Student: The target is the NTR domain of mouse metalloproteinase inhibitor 1.

Target sequence: CSCAPPHPQTAFCNSDLVIRAKFMGSPEINETTLYQRYKIKMTKMLKGFKAVGNAADIRYAYTPVMESLCGYAHKSQNRSEEFLITGRLRNGNLHISACSFLVPWRTLSPAQQRAFSKTYSAGC

Starting binder: GIIEQIAQLEELELVFEEYWRWYDRRRNRLLRQLRRAERAGDERRARRVRRQLEELEREAQRVDRPHDELLEEWLGLWEQLVQ

Computed backbone of the complex, before any changes:
Amino acid sequence: CSCAPPHPQTAFCNSDLVIRAKFMGSPEINETTLYQRYKIKMTKMLKGFKAVGNAADIRYAYTPVMESLCGYAHKSQNRSEEFLITGRLRNGNLHISACSFLVPWRTLSPAQQRAFSKTYSAGC
Amino acid sequence: GIIEQIAQLEELELVFEEYWRWYDRRRNRLLRQLRRAERAGDERRARRVRRQLEELEREAQRVDRPHDELLEEWLGLWEQLVQ
Repeated sequence: CSCAPPHPQTAFCNSDLVIRAKFMGSPEINETTLYQRYKIKMTKMLKGFKAVGNAADIRYAYTPVMESLCGYAHKSQNRSEEFLITGRLRNGNLHISACSFLVPWRTLSPAQQRAFSKTYSAGC
Repeated sequence: GIIEQIAQLEELELVFEEYWRWYDRRRNRLLRQLRRAERAGDERRARRVRRQLEELEREAQRVDRPHDELLEEWLGLWEQLVQ
């Protein structure tokens, strides 16, 4: 998988969903579709209310199993850490990849946290 | 009002956040104990720690659903507020 890391403003604008969420364990693998899904607990939706019918329906993050198709491999088994997650909607589901802007929320500067919460939407 | 309801749910969310931090610390400690027991060949201790991990996961499953229900309500209120 070959991709450049996106700029935060660009990632916000090009994503269907921008959320804050926790990963809740190991992914569930579907060997038929070659997709896997991580159970997540979304604590905040920063972008995507108009694109989803109900924010509470976003309970998983889907990604390819294969790294060659840019599947995202989540490294931590901790369940308490909140991540900024950007992704696309496909058939009502959140899809992420290794190319998605996806970082622990606490690693963002206060300015970046404000930008994702408020400022970036104005720049699209 | 909606703002007061959101504030109440935020307080409850902090309780769940504290639980998951405690869960992570306990799970990581038990995993270290399990690895030590396995390296030492101490099967009795390893079995005990595996049971503790299973018990911890059963507890977490009981917490998981109420936490989902809180988040569902909270996100619904936020959705109303931003519209």

Tutor: All structures and binding changes here are computational predictions, unconfirmed by measurement.

Student: Does the binder mutant with W20T and W74V bind more tightly than the starting design?

Tutor: No, predicted binding is far weaker. In the start, which remains the current lead, W20 rests against the target's M24, R79 and S80, and W74 against its T43. The mutant has no reliable placement. Shrinking two large rings probably removes useful packing, but their shares can't be separated.

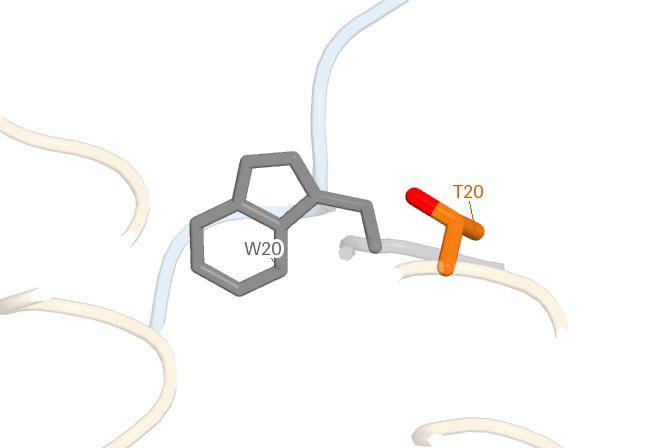
W20T, with the old binder overlaid on the new pose and no target residue near enough to draw; close-ups show old side chains gray, new ones orange and target residues blue. Throughout, dashed lines are the polar contacts of just the one model drawn; the text counts only contacts that most of the models share.

Student: Do E72A and E79A disrupt association with the target?

Tutor: No, they are predicted to promote it, and this becomes the current lead. E72 lies against the target's A56, which A72 only grazes, while position 79 keeps touching the target's F49. Removing charges beside these nonpolar residues may make them easier to cover.

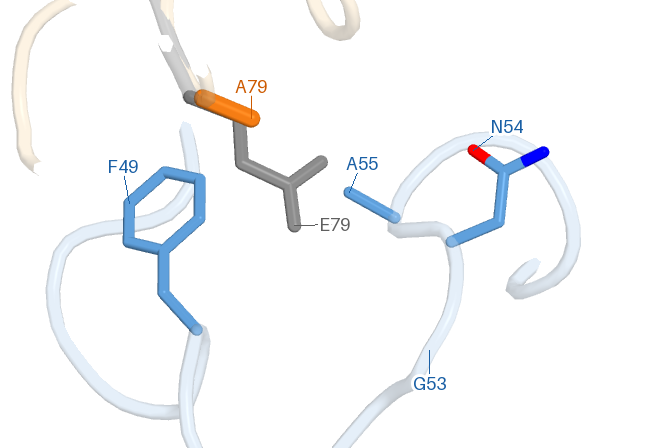
E79A beside target residues F49, G53, N54 and A55.

Student: Can you tell me whether D24N and D68Q damage the interface?

Tutor: Yes, predicted binding suffers badly. D24 hydrogen-bonds to the target's S80 and the backbone of its R79 and S80, while D68 forms salt bridges with its K39 and K41. Neutral amides can't replace that charge, which may explain why no dependable bound arrangement emerges.

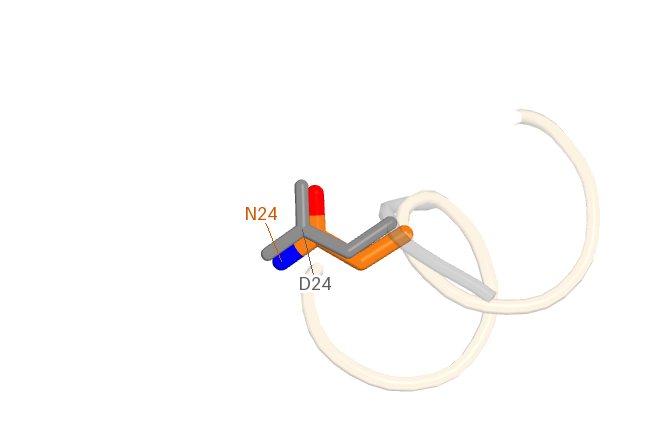
D24N, with the old binder overlaid on the new pose and no target residue within drawing range.

Student: What do N28E and L71Q do to affinity?

Tutor: They reduce predicted affinity. N28 hydrogen-bonds to the target's N78, whereas E28 finds no lasting partner. L71 sits against the target's K41 and T43; Q71 keeps K41 but trades T43 for a hydrogen bond to the target's M42 backbone. The binder's Y23 and D64 also lose hydrogen bonds, so several losses could contribute.

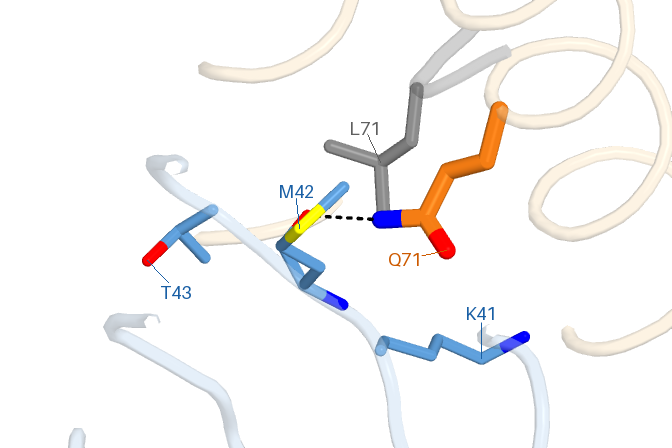
L71Q with target residues K41, M42 and T43.

Student: Suppose someone swaps in A72R and W78E. Is that an upgrade?

Tutor: No, the prediction is more of a wash, so neither is kept. R72 reaches the target's A56 more fully than alanine does. E78 lies along the target's K44 and forms a salt bridge, where tryptophan hardly makes contact. The added contacts don't explain the flat result.

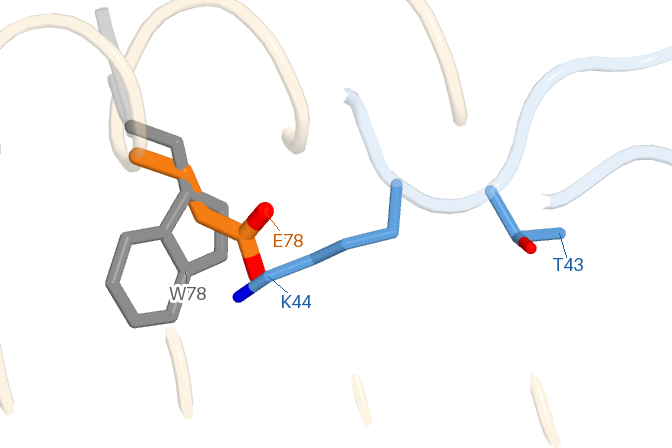
W78E near target residues T43 and K44.

Student: Does the mutant with H67E and L71Q bind more tightly than the current lead?

Tutor: No, computed binding is essentially unchanged, and the lead stays. Like histidine, E67 touches the target's K41, and it adds a salt bridge to the target's K22. Q71 again exchanges the target's T43 for its M42, and the binder's N28 loses its hydrogen bond. Gains and losses may cancel.

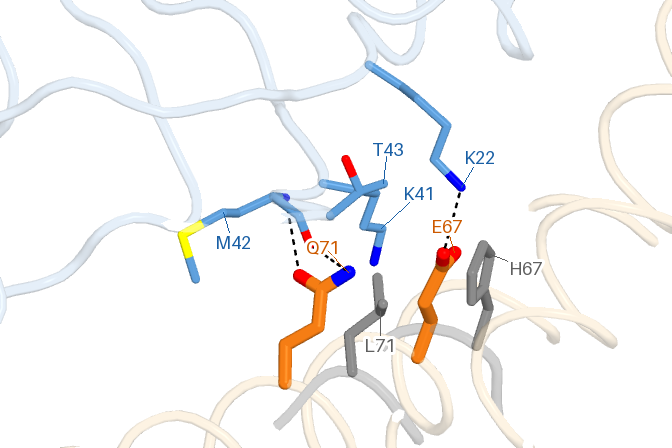
H67E and L71Q with target residues K22, K41, M42 and T43.

Student: Do E57W and D64E disrupt association?

Tutor: Yes, modelled association is severely disrupted, leaving no trustworthy pose. In the current lead, E57 pairs with the target's R79, while D64 bridges its K39 and K41. Tryptophan replaces a complementary charge with bulk, and glutamate's extra carbon may misplace the other charge. Either could be responsible.

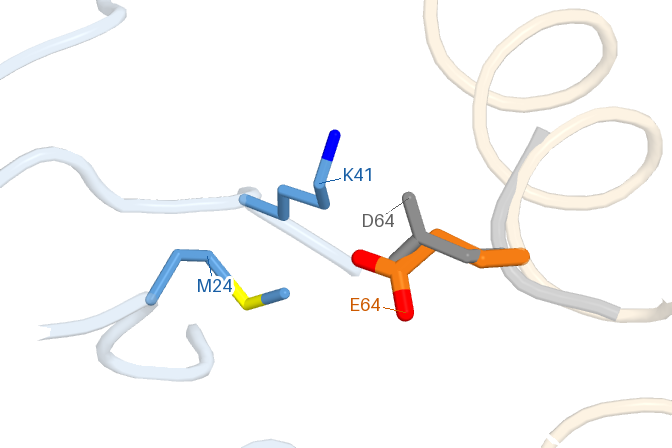
D64E with target residues M24 and K41, the old binder overlaid on the new pose.

Student: Would A60K and H67Y damage the interface?

Tutor: Yes, binding is expected to suffer greatly. A60 just brushes the target's R79, so lysine there might bring crowding and repulsion. Tyrosine may also fit poorly where H67 meets the target's K41. The mutant can't be placed with confidence, so both explanations are tentative.

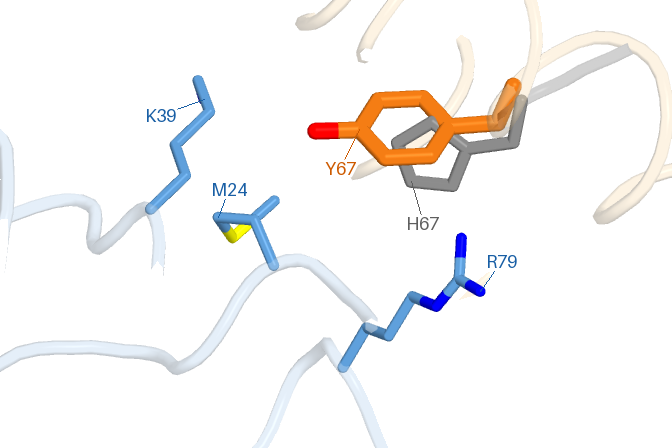
H67Y with target residues M24, K39 and R79, the old binder superimposed on the new pose.

Student: What happens to affinity with W20L and D68E?

Tutor: Predicted affinity probably drops, so the lead stands. L20 keeps tryptophan's contacts with the target's R79 and S80 but misses its M24. E68 retains the salt bridge to the target's K39, yet only rests against its K41. Reach and geometry seem to matter even when the chemistry is similar.

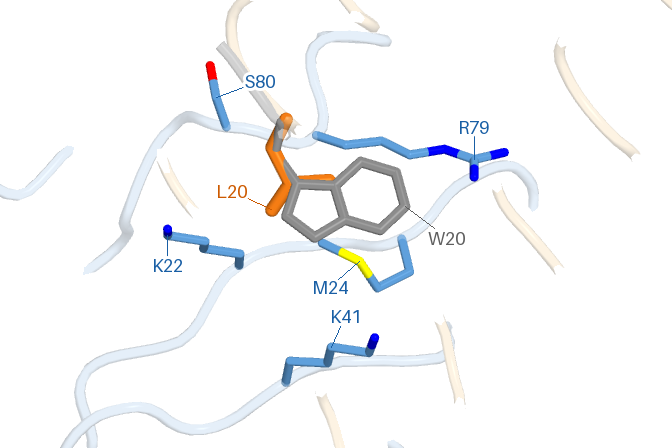
W20L among target residues K22, M24, K41, R79 and S80.

Student: Would swapping in V15L and H67E be an upgrade?

Tutor: No, it is predicted to come out about even, and neither carries forward. Position 15 has no consistent target contact either way. E67 keeps touching the target's K41 and adds salt bridges to it and the target's K22. Perhaps these merely repay the cost of stripping water from the charges.

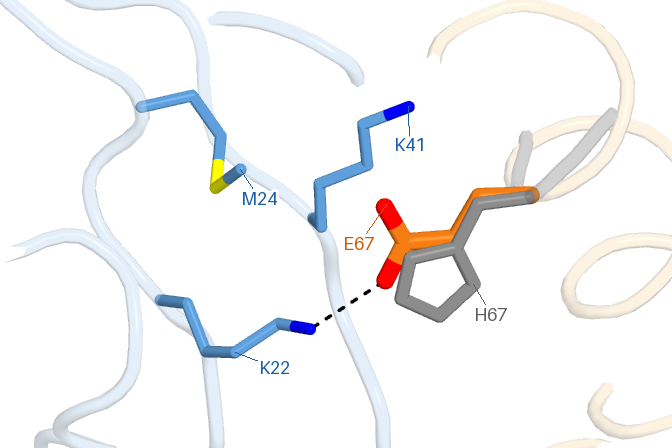
H67E with target residues K22, M24 and K41.

Student: Does the mutant with N28T and L71Q bind more tightly?

Tutor: No, modelled binding is weaker. T28 loses the hydrogen bond to the target's N78, and Q71 again leaves the target's T43 for its M42 backbone. L71Q fares worse alongside either N28 swap but holds level with H67E. That suggests asparagine matters, although the level mutant also loses its bond, and H67E could be compensating there.

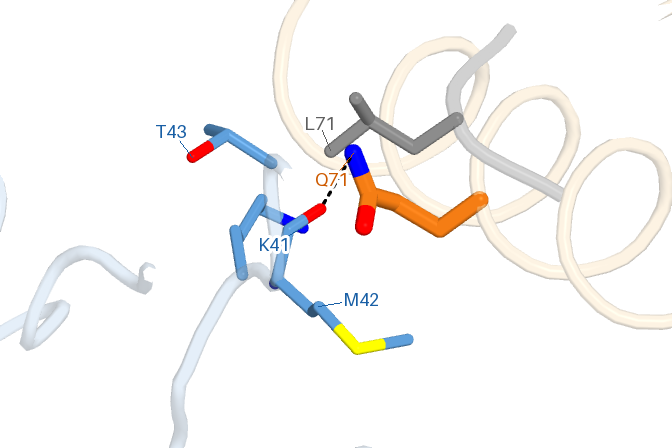
L71Q beside target residues K41, M42 and T43.

Student: Do Y23T and A79E disrupt association?

Tutor: Yes, predicted association weakens. Y23 both leans on and hydrogen-bonds to the target's R79, and the shorter threonine does neither. The binder's R27 also ends up near that arginine, a possible repulsion. E79 still touches the target's F49 but returns a charge to its ring, so both swaps may cost something.

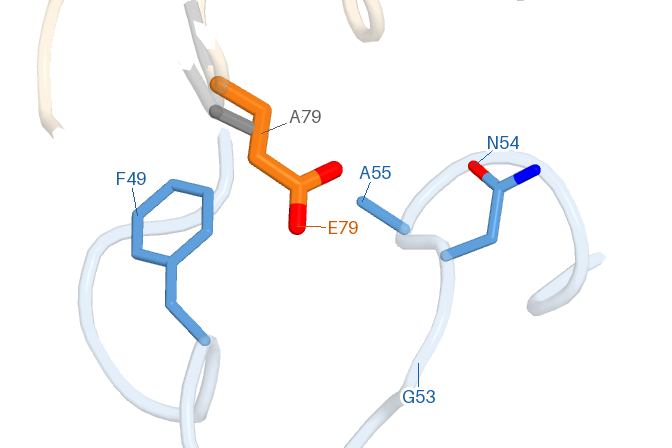
A79E with target residues F49, G53, N54 and A55.

Student: Can you tell me whether E17D and W78E damage the interface?

Tutor: No, they are predicted to benefit binding, and this becomes the current lead. E17 scarcely meets the target's K22, whereas D17 forms a salt bridge with it. E78 again turns tryptophan's glancing contact with the target's K44 into packing and a salt bridge. Since W78E with A72R is neutral, D17 may make the difference, but no mutant isolates it.

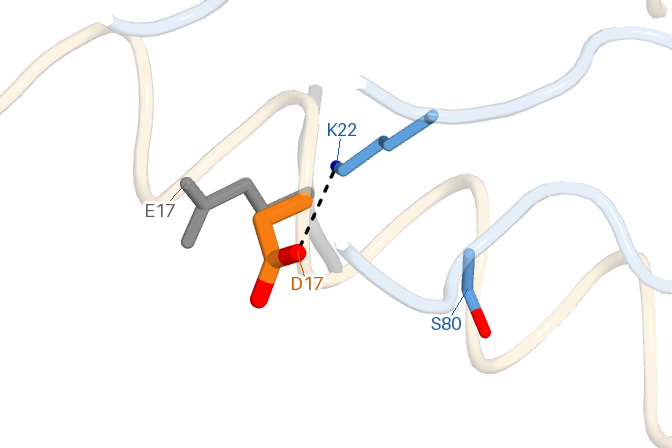
E17D near target residues K22 and S80.

Student: What do L31Q and W74K do to affinity?

Tutor: They raise computed affinity, and both join the current lead. W74 by now only skims the target's T43, while K74 hydrogen-bonds to that residue's backbone. It sits near the target's like-charged K44, but a new salt bridge from the binder's E10 to K44 may offset that. Neither residue at position 31 steadily touches the target, so contacts don't reveal its contribution.

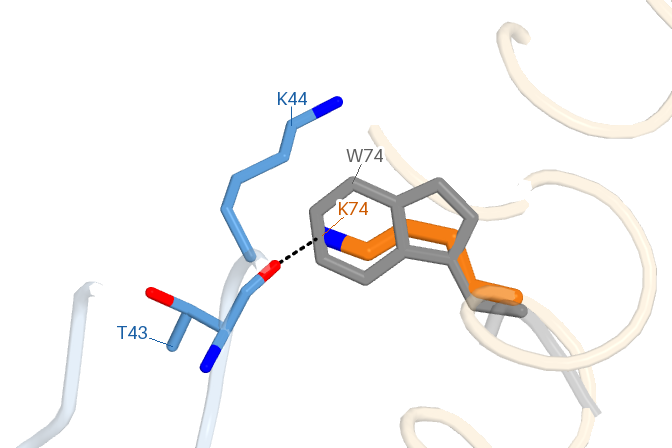
W74K with target residues T43 and K44.

Student: Suppose someone swaps in R27H and E57Q. Is that an upgrade?

Tutor: No, predicted binding is about the same, and the lead stays. H27 keeps little of arginine's contact with the target's Q77. Q57 replaces the salt bridge to the target's R79 with a hydrogen bond, suggesting a neutral polar partner can suffice. The binder's Y23 also loses its hydrogen bond, and D68 one salt bridge, without evident net cost.

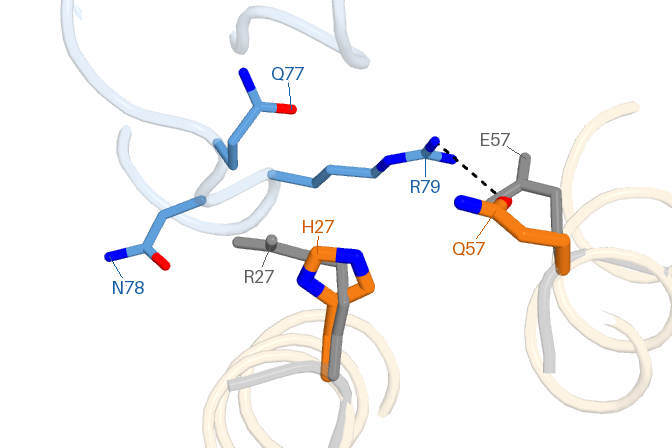
R27H and E57Q with target residues Q77, N78 and R79.

Student: Which design comes out best overall?

Tutor: The one carrying E17D, L31Q, E72A, W74K, W78E and E79A. It is predicted to bind far better than the start, with a confidently modelled interface.

Its sequence: GIIEQIAQLEELELVFDEYWRWYDRRRNRLQRQLRRAERAGDERRARRVRRQLEELEREAQRVDRPHDELLAEKLGLEAQLVQ

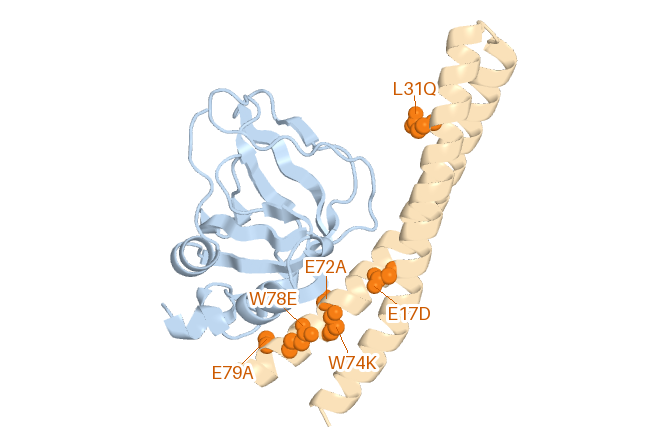
The whole final complex, with the target pale blue, the binder pale orange and side chains that differ from the start as orange spheres.

Student: So what does this target want from a binder?

Tutor: The predictions favor well-placed acids facing the target's lysines: D64 and D68 for K39 and K41, D17 for K22, and E10 and E78 for K44. Short aspartates appear to suit positions 17, 64 and 68, while another acid at 67 brings no clear gain.

Along the target's loop from Q77 to S80, they favor the binder's aromatic W20 and Y23, hydrogen bonding from D24 and N28, and glutamate or glutamine at 57. On the binder's second helix, L71 and L75 cover the target's strand from K41 to K44, K74 reaches its backbone, and nonpolar A79 and V82 meet its F49.

They disfavor mutants that shrink the binder's W20 or Y23, neutralize D24 and D68, replace N28, put acid back at 79, or add bulk at 57 and 64 or at 60 and 67. Every mutant carries two swaps, so each single-position preference remains an inference.